# Binding a helical patch on a DUF924 protein

The binder covered a largely helical surface near the C-terminus of its target, a DUF924 domain-containing protein from Alphaproteobacteria. Nonpolar side chains lay there beside several glutamates and an arginine.

Target sequence: MIGTFHNVLEFWFAEGMARNWFGGHDAFDAEVKERFGSTLQAAAAGQLEDWKETVDGRLALIIVLDQFSRNIHRDDAAAYDNDPAALALAQHAFRMGDDLWLKTYRPDDWRTFLYLPFMHSEDLEDQRRCLELYQMHGPEHGVVHARHHLDIVARFGRFPHRNAILGRDSTPEELAFLAVKEIAG

Starting minibinder, 94 residues: SEGTQRFLEIVGEHPDEKRKFVANLLKLYKQGQLTENVVEWLIEDIEETGLPHKDDIVAFLKELLELAKVKDKDGEADQKIPEILEELMKKANQ

Backbone model:
């Protein structure tokens, strides 16, 4: 069942759901796949274009493309397949003023998901934009994460942790970074 | 060797936290990538962390760096590095 963008938002922002957003939780990932696997397939096929007509619809579609891809395809290169589409939609949402509009009627953590596609980009300018968005609008803990991701892309031009799964050879400096990063977080 | 022995104790006390790091060092070694430059980068990256026992890890890596710098034709440094790393892996898996 593909559902509606309201179903996505009701699920993702349900009371207590935030504890699941950024962890690799097998049970949560399985629930996302069961409930929204067909929704992700439809989004990736360009079949949810009517969701792009509203602020909430664009946000929900970004979450499907950016977040559900990662839940459903954990530890698989497919987790990143929809990143270009999620980013393009987030850029469009920003041009439409969606982050400012959401601020008037949704809790602060909702608009964070408009910014995450920028944080996931291996383009340095997208990373700089992500940091600027968090600095202007918060939340403060997101600034720390945005700065961290920017520093990685500024140093390497990409995310070294993706190299193995994407079949990219790591440089010697990236190998050293990865060896340390796995224990430092 | 004092830094190495201290790090061996730390791995024994905190094996889960250190197992991945030791495994990564051994992987680098087996790939022929545990070179002087790579060890220097490891030290720099560890210095930037807030890890507990950071100074002890750095002391160990500096000993490893000195072994990597010595181009001993007898192969002494080449034998010592894998012996140290294998002992650390054994400790991490206890």
């Amino acid at each position: 069942m593909i559902g509606t963008f309201h179903n996505v938002l009701e699920f993702w922002f349900a009371e207590g759901m935030a504890r699941n957003w950024f962890g690799g939780h097998d049970a949560f990932d399985a629930e996302v796949k069961e409930r929204f696997g067909s929704t992700l397939q439809a989004a990736a096929a360009g079949q949810l274009e009517d969701w792009k007509e509203t602020v909430d619809g664009r946000l929900a579609l970004i979450i499907v493309l950016d977040q559900f891809s990662r839940n459903i395809h954990r530890d698989d290169a497919a987790a990143y397949d929809n990143d270009p589409a999620a980013l393009a939609l987030a850029q469009h949402a920003f041009r439409m003023g969606d982050d400012l509009w959401l601020k008037t009627y949704r809790p602060d953590d909702w608009r964070t998901f408009l910014y995450l596609p920028f944080m996931h980009s291996e383009d340095l300018e997208d990373q700089r934009r992500c940091l600027e968005l968090y600095q202007m609008h918060g939340p403060e803990h997101g600034v720390v994460h945005a700065r961290h991701h920017l520093d990685i892309v500024a140093r390497f031009g990409r995310f070294p942790h993706r190299n193995a799964i994407l079949g990219r050879d790591s440089t010697p400096e990236e190998l050293a970074f990865l060896a340390v990063k796995e224990i430092a977080g | 060797s004092e830094g190495t022995q201290r790090f061996l104790e730390i791995v024994g006390e905190h094996p889960d936290e250190k197992r991945k790091f030791v495994a990564n060092l051994l992987k680098l070694y087996k790939q022929g990538q545990l070179t002087e430059n790579v060890v220097e980068w490891l030290i720099e990256d560890i210095e930037e962390t807030g890890l507990p026992h950071k100074d002890d890890i750095v002391a160990f890596l500096k000993e490893l760096l000195e072994l990597a710098k010595v181009k001993d034709k007898d192969g002494e440094a080449d034998q010592k590095i894998p012996e140290i790393l294998e002992e650390l892996m054994k400790k991490a898996n206890q």

Helix 2 of the binder set Phe21, Asn24 and Leu28 against a stretch of the target that included Leu175, Ala179, Glu182 and Ile183. Helix 3 faced the target's Pro172, Glu173, Ala176 and Val180, and reached Arg155.

Every structure and effect described here came from computer prediction of the interface, not from measurement. Each candidate was built on, and compared with, the best design so far, called the template.

## 1. E17Y/V38F

Predicted binding was weaker with E17Y/V38F. In the template, Glu17 had grazed target Ile183, and Val38 had rested on Pro172. The candidate could not be placed reliably, so crowding by either new ring was only a possible explanation.

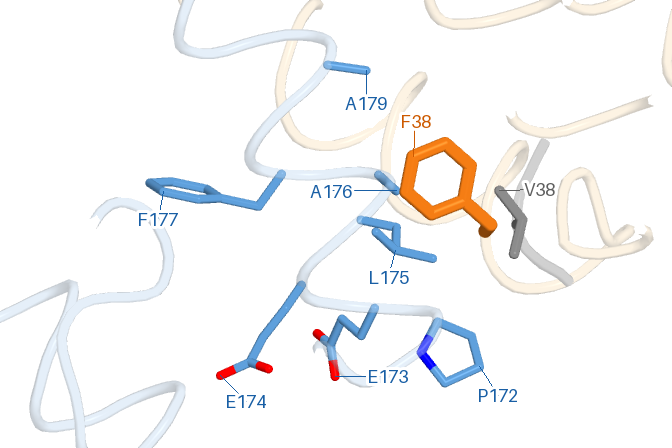
V38F overlaid on the template's pose near target Pro172, Leu175 and Ala176, with the old side chain gray, the new one orange and target residues blue. The close-ups each come from a single predicted structure, whose polar contacts are dashed; the text counts only contacts that most of the models share.

## 2. L28G/L42E

The swaps L28G/L42E were predicted to be damaging. Leu28 had covered target Leu175, and Leu42 had covered Ala176. No dependable arrangement emerged, but removing one nonpolar side chain and putting a charge in place of the other plausibly spoiled hydrophobic packing.

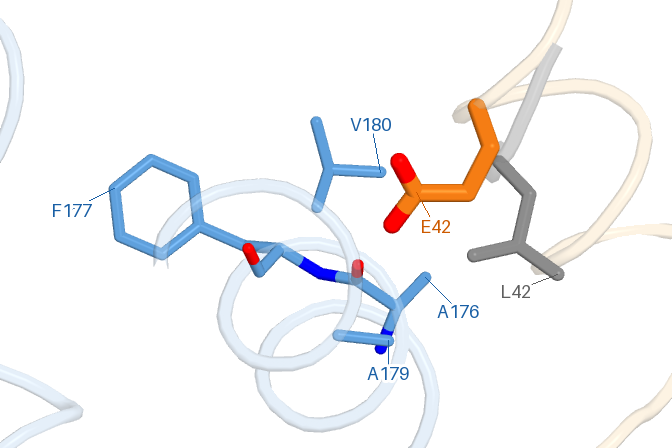
L42E superimposed on the template's pose, beside target Ala176, Phe177, Ala179 and Val180.

## 3. W41A

W41A had a negative predicted effect. The binder's tryptophan had lain against target Pro172 and Glu173, and without it the binding geometry became uncertain. This template apparently relied on the broad surface of the ring.

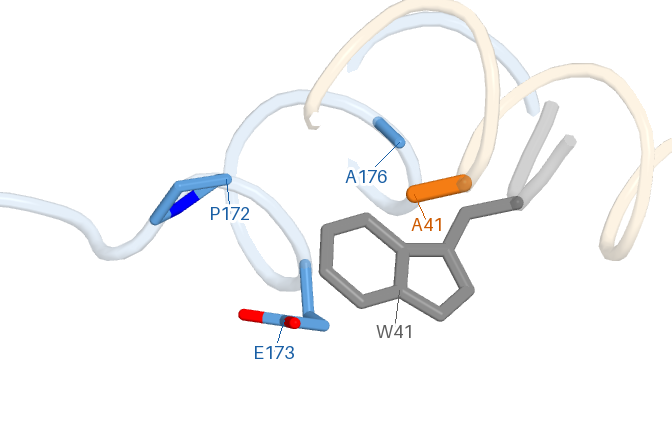
W41A with target Pro172, Glu173 and Ala176.

## 4. D45F/I46W

Together, D45F/I46W weakened predicted binding. Asp45 had formed a salt bridge with target Arg155 and, like Ile46, had touched Val180. The new contacts were unresolved, and either the lost charge or the added bulk could have been responsible.

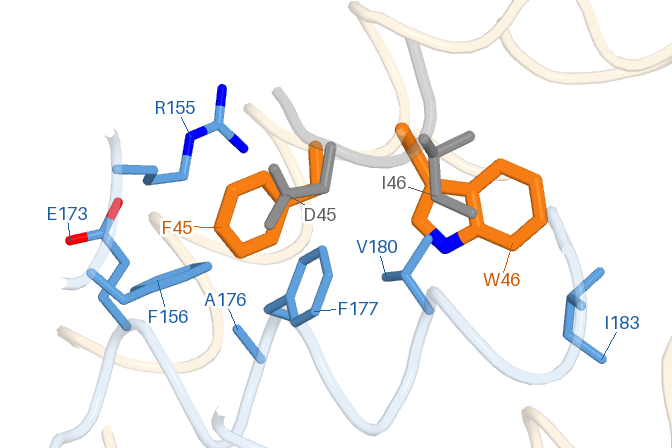
D45F/I46W among target residues including Arg155, Phe177, Val180 and Ile183.

## 5. D45M

On its own, D45M was predicted to be damaging. Methionine might have suited target Val180, but it could not replace aspartate's ionic pairing with Arg155. The binder had no trustworthy placement, so the importance of that charge remained an inference.

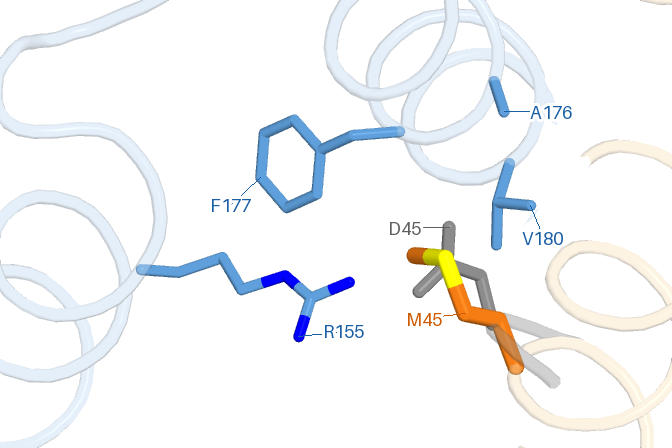
D45M near target Arg155, Ala176, Phe177 and Val180.

## 6. F21D

With F21D, the predicted effect was negative. Phe21 had nestled against target Ala179 and Ile183. A short, charged aspartate was probably a poor partner for those nonpolar groups, although its position could not be established.

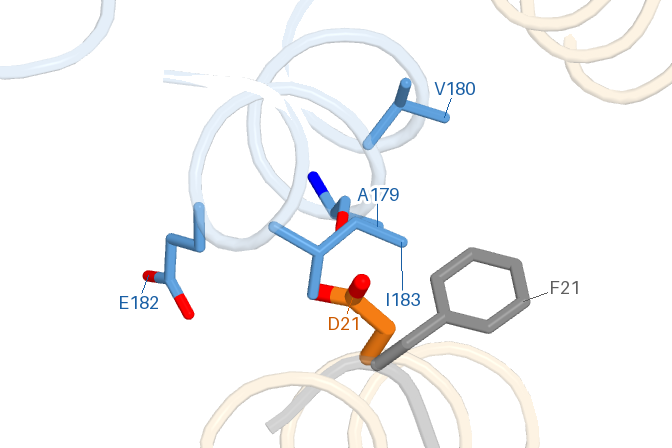
F21D laid over the template's pose, facing target Ala179, Val180, Glu182 and Ile183.

## 7. N24M/V38K

The N24M/V38K candidate showed weaker predicted binding. Asn24 had touched target Ala179 and hydrogen-bonded to Glu182, while Val38 had met Pro172. Methionine lacked the amide for that bond, and lysine brought charge to a nonpolar contact. With the swaps combined and the structure uncertain, neither could be singled out.

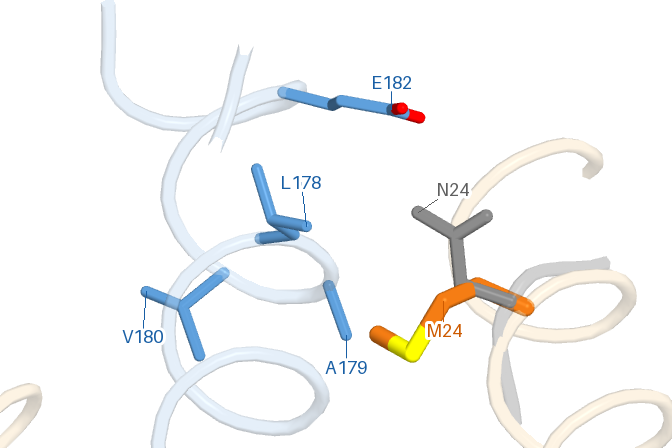
N24M overlaid on the template's pose near target Ala179 and Glu182.

## 8. D45N

D45N was damaging in the prediction. Asparagine kept roughly the shape of aspartate but lacked the charge that had paired with target Arg155. No reliable complex resulted, which suggested that size and polarity alone were insufficient here.

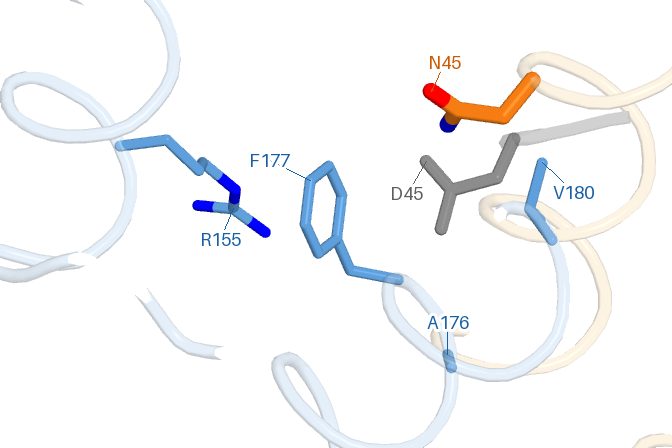
D45N alongside target Arg155, Ala176, Phe177 and Val180.

## 9. N37E

Predicted binding became stronger with N37E. Asn37, on binder helix 3, had made no consistent contact, whereas glutamate leaned on target Pro172. Its extra length may have supplied the reach, as no new salt bridge appeared. Although binder Leu51 lost contact with target Ala184, this candidate replaced the starting design as the template.

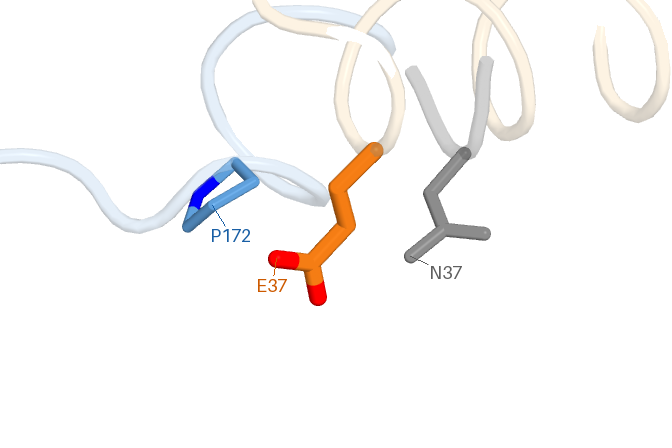
N37E next to target Pro172.

## 10. E37Q/W41A

The predicted effect of E37Q/W41A was negative. Gln37 retained the contact with target Pro172, but Ala41 only skimmed Pro172, Glu173 and Ala176. Losing tryptophan's packing was a plausible cause, in keeping with candidate 3, though removing the charge at binder position 37 may also have mattered.

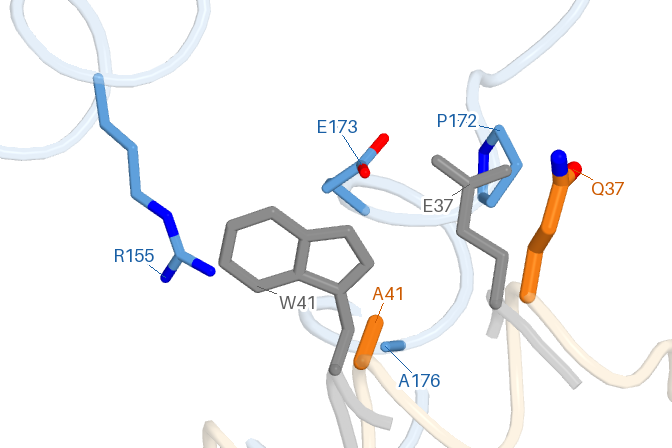
E37Q/W41A with target Arg155, Pro172, Glu173 and Ala176.

## 11. D45H

D45H made predicted binding much weaker. Histidine held no stable contact, giving up aspartate's salt bridge to target Arg155 and its packing against Val180. Binder Ile46 also left Val180, and Asn24 lost its hydrogen bond to Glu182.

Meanwhile, binder Phe21 met target Val180, Leu28 met Ala179, and Asn24 bonded to the backbone of Leu178. The pattern suggested that the binder had shifted once its ionic anchor was gone.

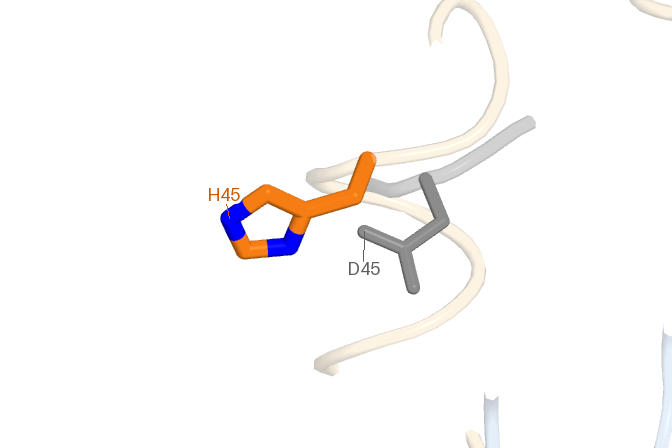
D45H with the old binder laid onto the new pose, and no target residue near enough to be drawn.

## 12. W41A/D45E

The pair W41A/D45E was predicted to be advantageous. Glu45 kept the salt bridge to target Arg155 and the contact with Val180, and its longer chain also lay against Ala176 and Phe177. Ala41 merely brushed the surface that tryptophan had covered.

Since W41A had been unfavorable earlier, glutamate's wider packing may have made the ring dispensable. D45E was never tested alone, however, so the gain belonged to the pair. Both swaps entered the template.

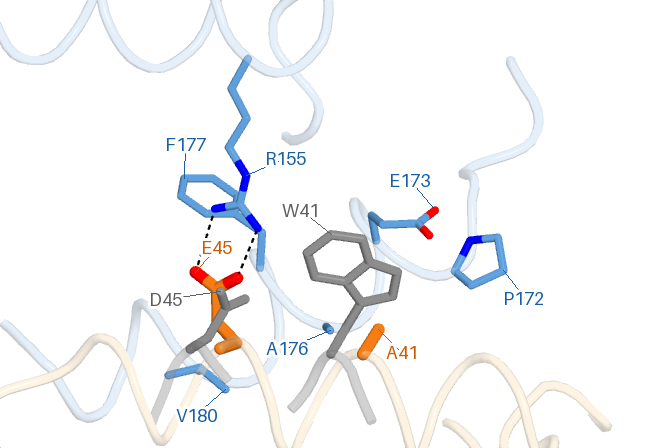
W41A/D45E facing target Arg155, Pro172, Ala176, Phe177 and Val180.

## 13. N24A/L51E

N24A/L51E had a positive predicted effect. In this template, Asn24 had hydrogen-bonded to the backbone of target Ala179; alanine gave up the bond but stayed against that residue. In a binder loop, Glu51 made only glancing contact with target Ile183, where leucine had packed.

The gains appeared elsewhere. Binder Glu17 formed a backbone-to-backbone hydrogen bond with target Ala184, Lys20 reached Glu182, and Phe21 settled on Ala179. A smaller residue at position 24 perhaps let helix 2 seat better, but neither swap was isolated. Both were carried forward.

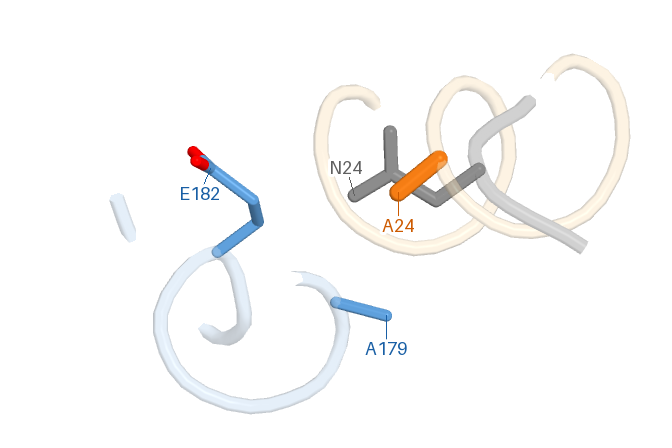
N24A beside target Ala179 and Glu182.

## 14. E17I/I46M

E17I/I46M was predicted to be tolerated, with little net change. Ile17 lost the backbone bond to target Ala184, and binder Phe21 parted from Glu182. Met46 kept target Val180 and added Ile183. Gains and losses may have offset each other, and the template stayed as it was.

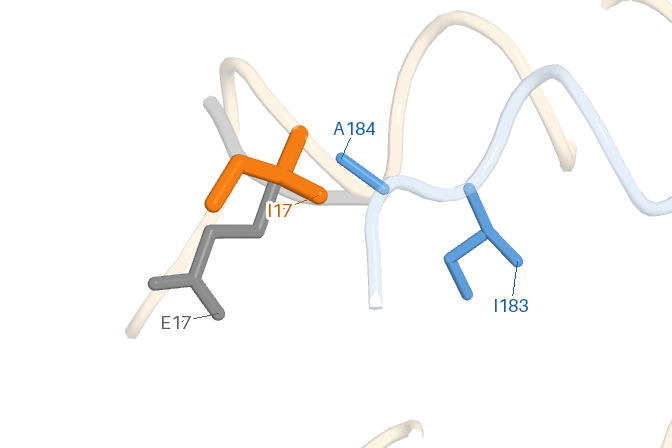
E17I near target Ile183 and Ala184.

## 15. K18G/K20M

Predicted binding weakened after K18G/K20M. Gly18 lost lysine's contact with target Ile183, while Met20 still lay against Glu182. Binder Glu17 no longer bonded to Ala184, and Phe21 came away from Ala179 and Val180. Glycine may have loosened helix 2, though methionine's contribution could not be separated.

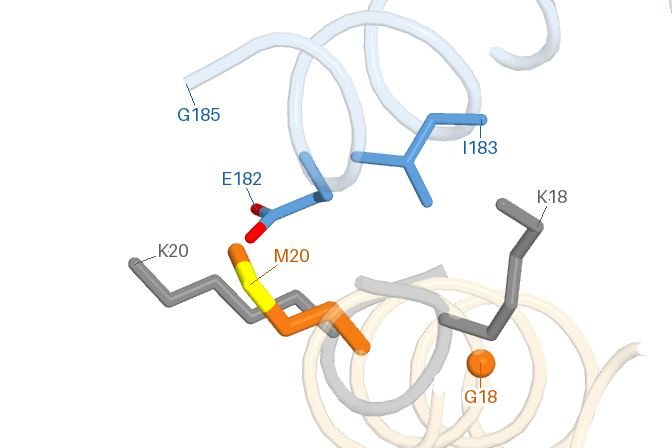
K18G/K20M with target Glu182, Ile183 and Gly185.

## 16. K20R/E51Y

For K20R/E51Y, the predicted effect was negative. Arg20 added a salt bridge to target Glu182, and Tyr51 pressed on Ile183, which glutamate had scarcely reached. Yet binder Glu17 lost its backbone bond to Ala184, and Phe21 lost contact with Glu182. The same losses had been tolerated in candidate 14, so the contacts did not fully explain the result.

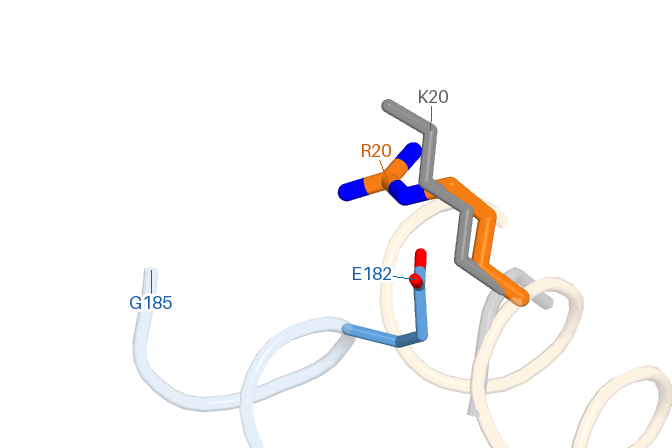
K20R beside target Glu182 and Gly185.

## The resulting design and the target's preferences

Candidate 13 was the best overall. It carried N24A/N37E/W41A/D45E/L51E, its interface was modelled with confidence, and its predicted binding was much stronger than that of the start.

Final sequence: SEGTQRFLEIVGEHPDEKRKFVAALLKLYKQGQLTEEVVEALIEEIEETGEPHKDDIVAFLKELLELAKVKDKDGEADQKIPEILEELMKKANQ

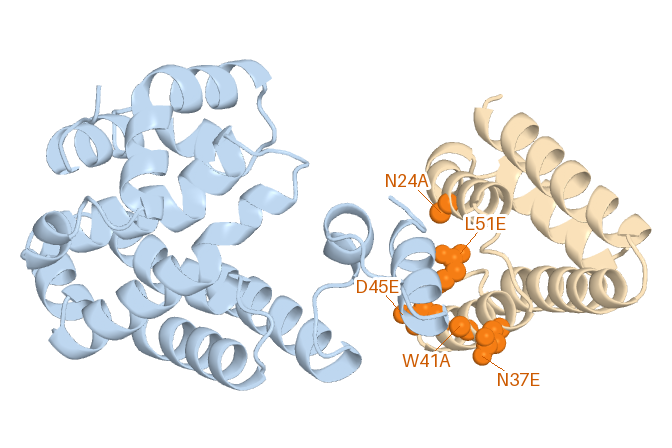
The whole final complex, with the target pale blue, the binder pale orange and side chains that differ from the start as orange spheres.

On binder helix 3, the predictions favored an acid at position 45 to pair with target Arg155, best of all glutamate accompanied by Ala41. They also favored Glu37 against target Pro172. Nonpolar Val38, Leu42 and Ile46 covered the target's strip from Pro172 to Val180.

On helix 2, the favored arrangement spread aromatic Phe21 across target Ala179, Val180, Glu182 and Ile183. Small Ala24, introduced with Glu51, sat on Ala179, and Leu28 joined the binder's loop residue Gln33 on Leu175. Binder Glu17, Lys18 and Lys20 held the target's tail through a backbone hydrogen bond and the packing of long side chains.

The predictions argued against removing the acid at position 45, putting aspartate at 21, or trimming Trp41 while position 45 remained aspartate. Less directly, paired swaps cautioned against glycine at 18 or 28, charge at 38 or 42, and large rings at 38 or 46.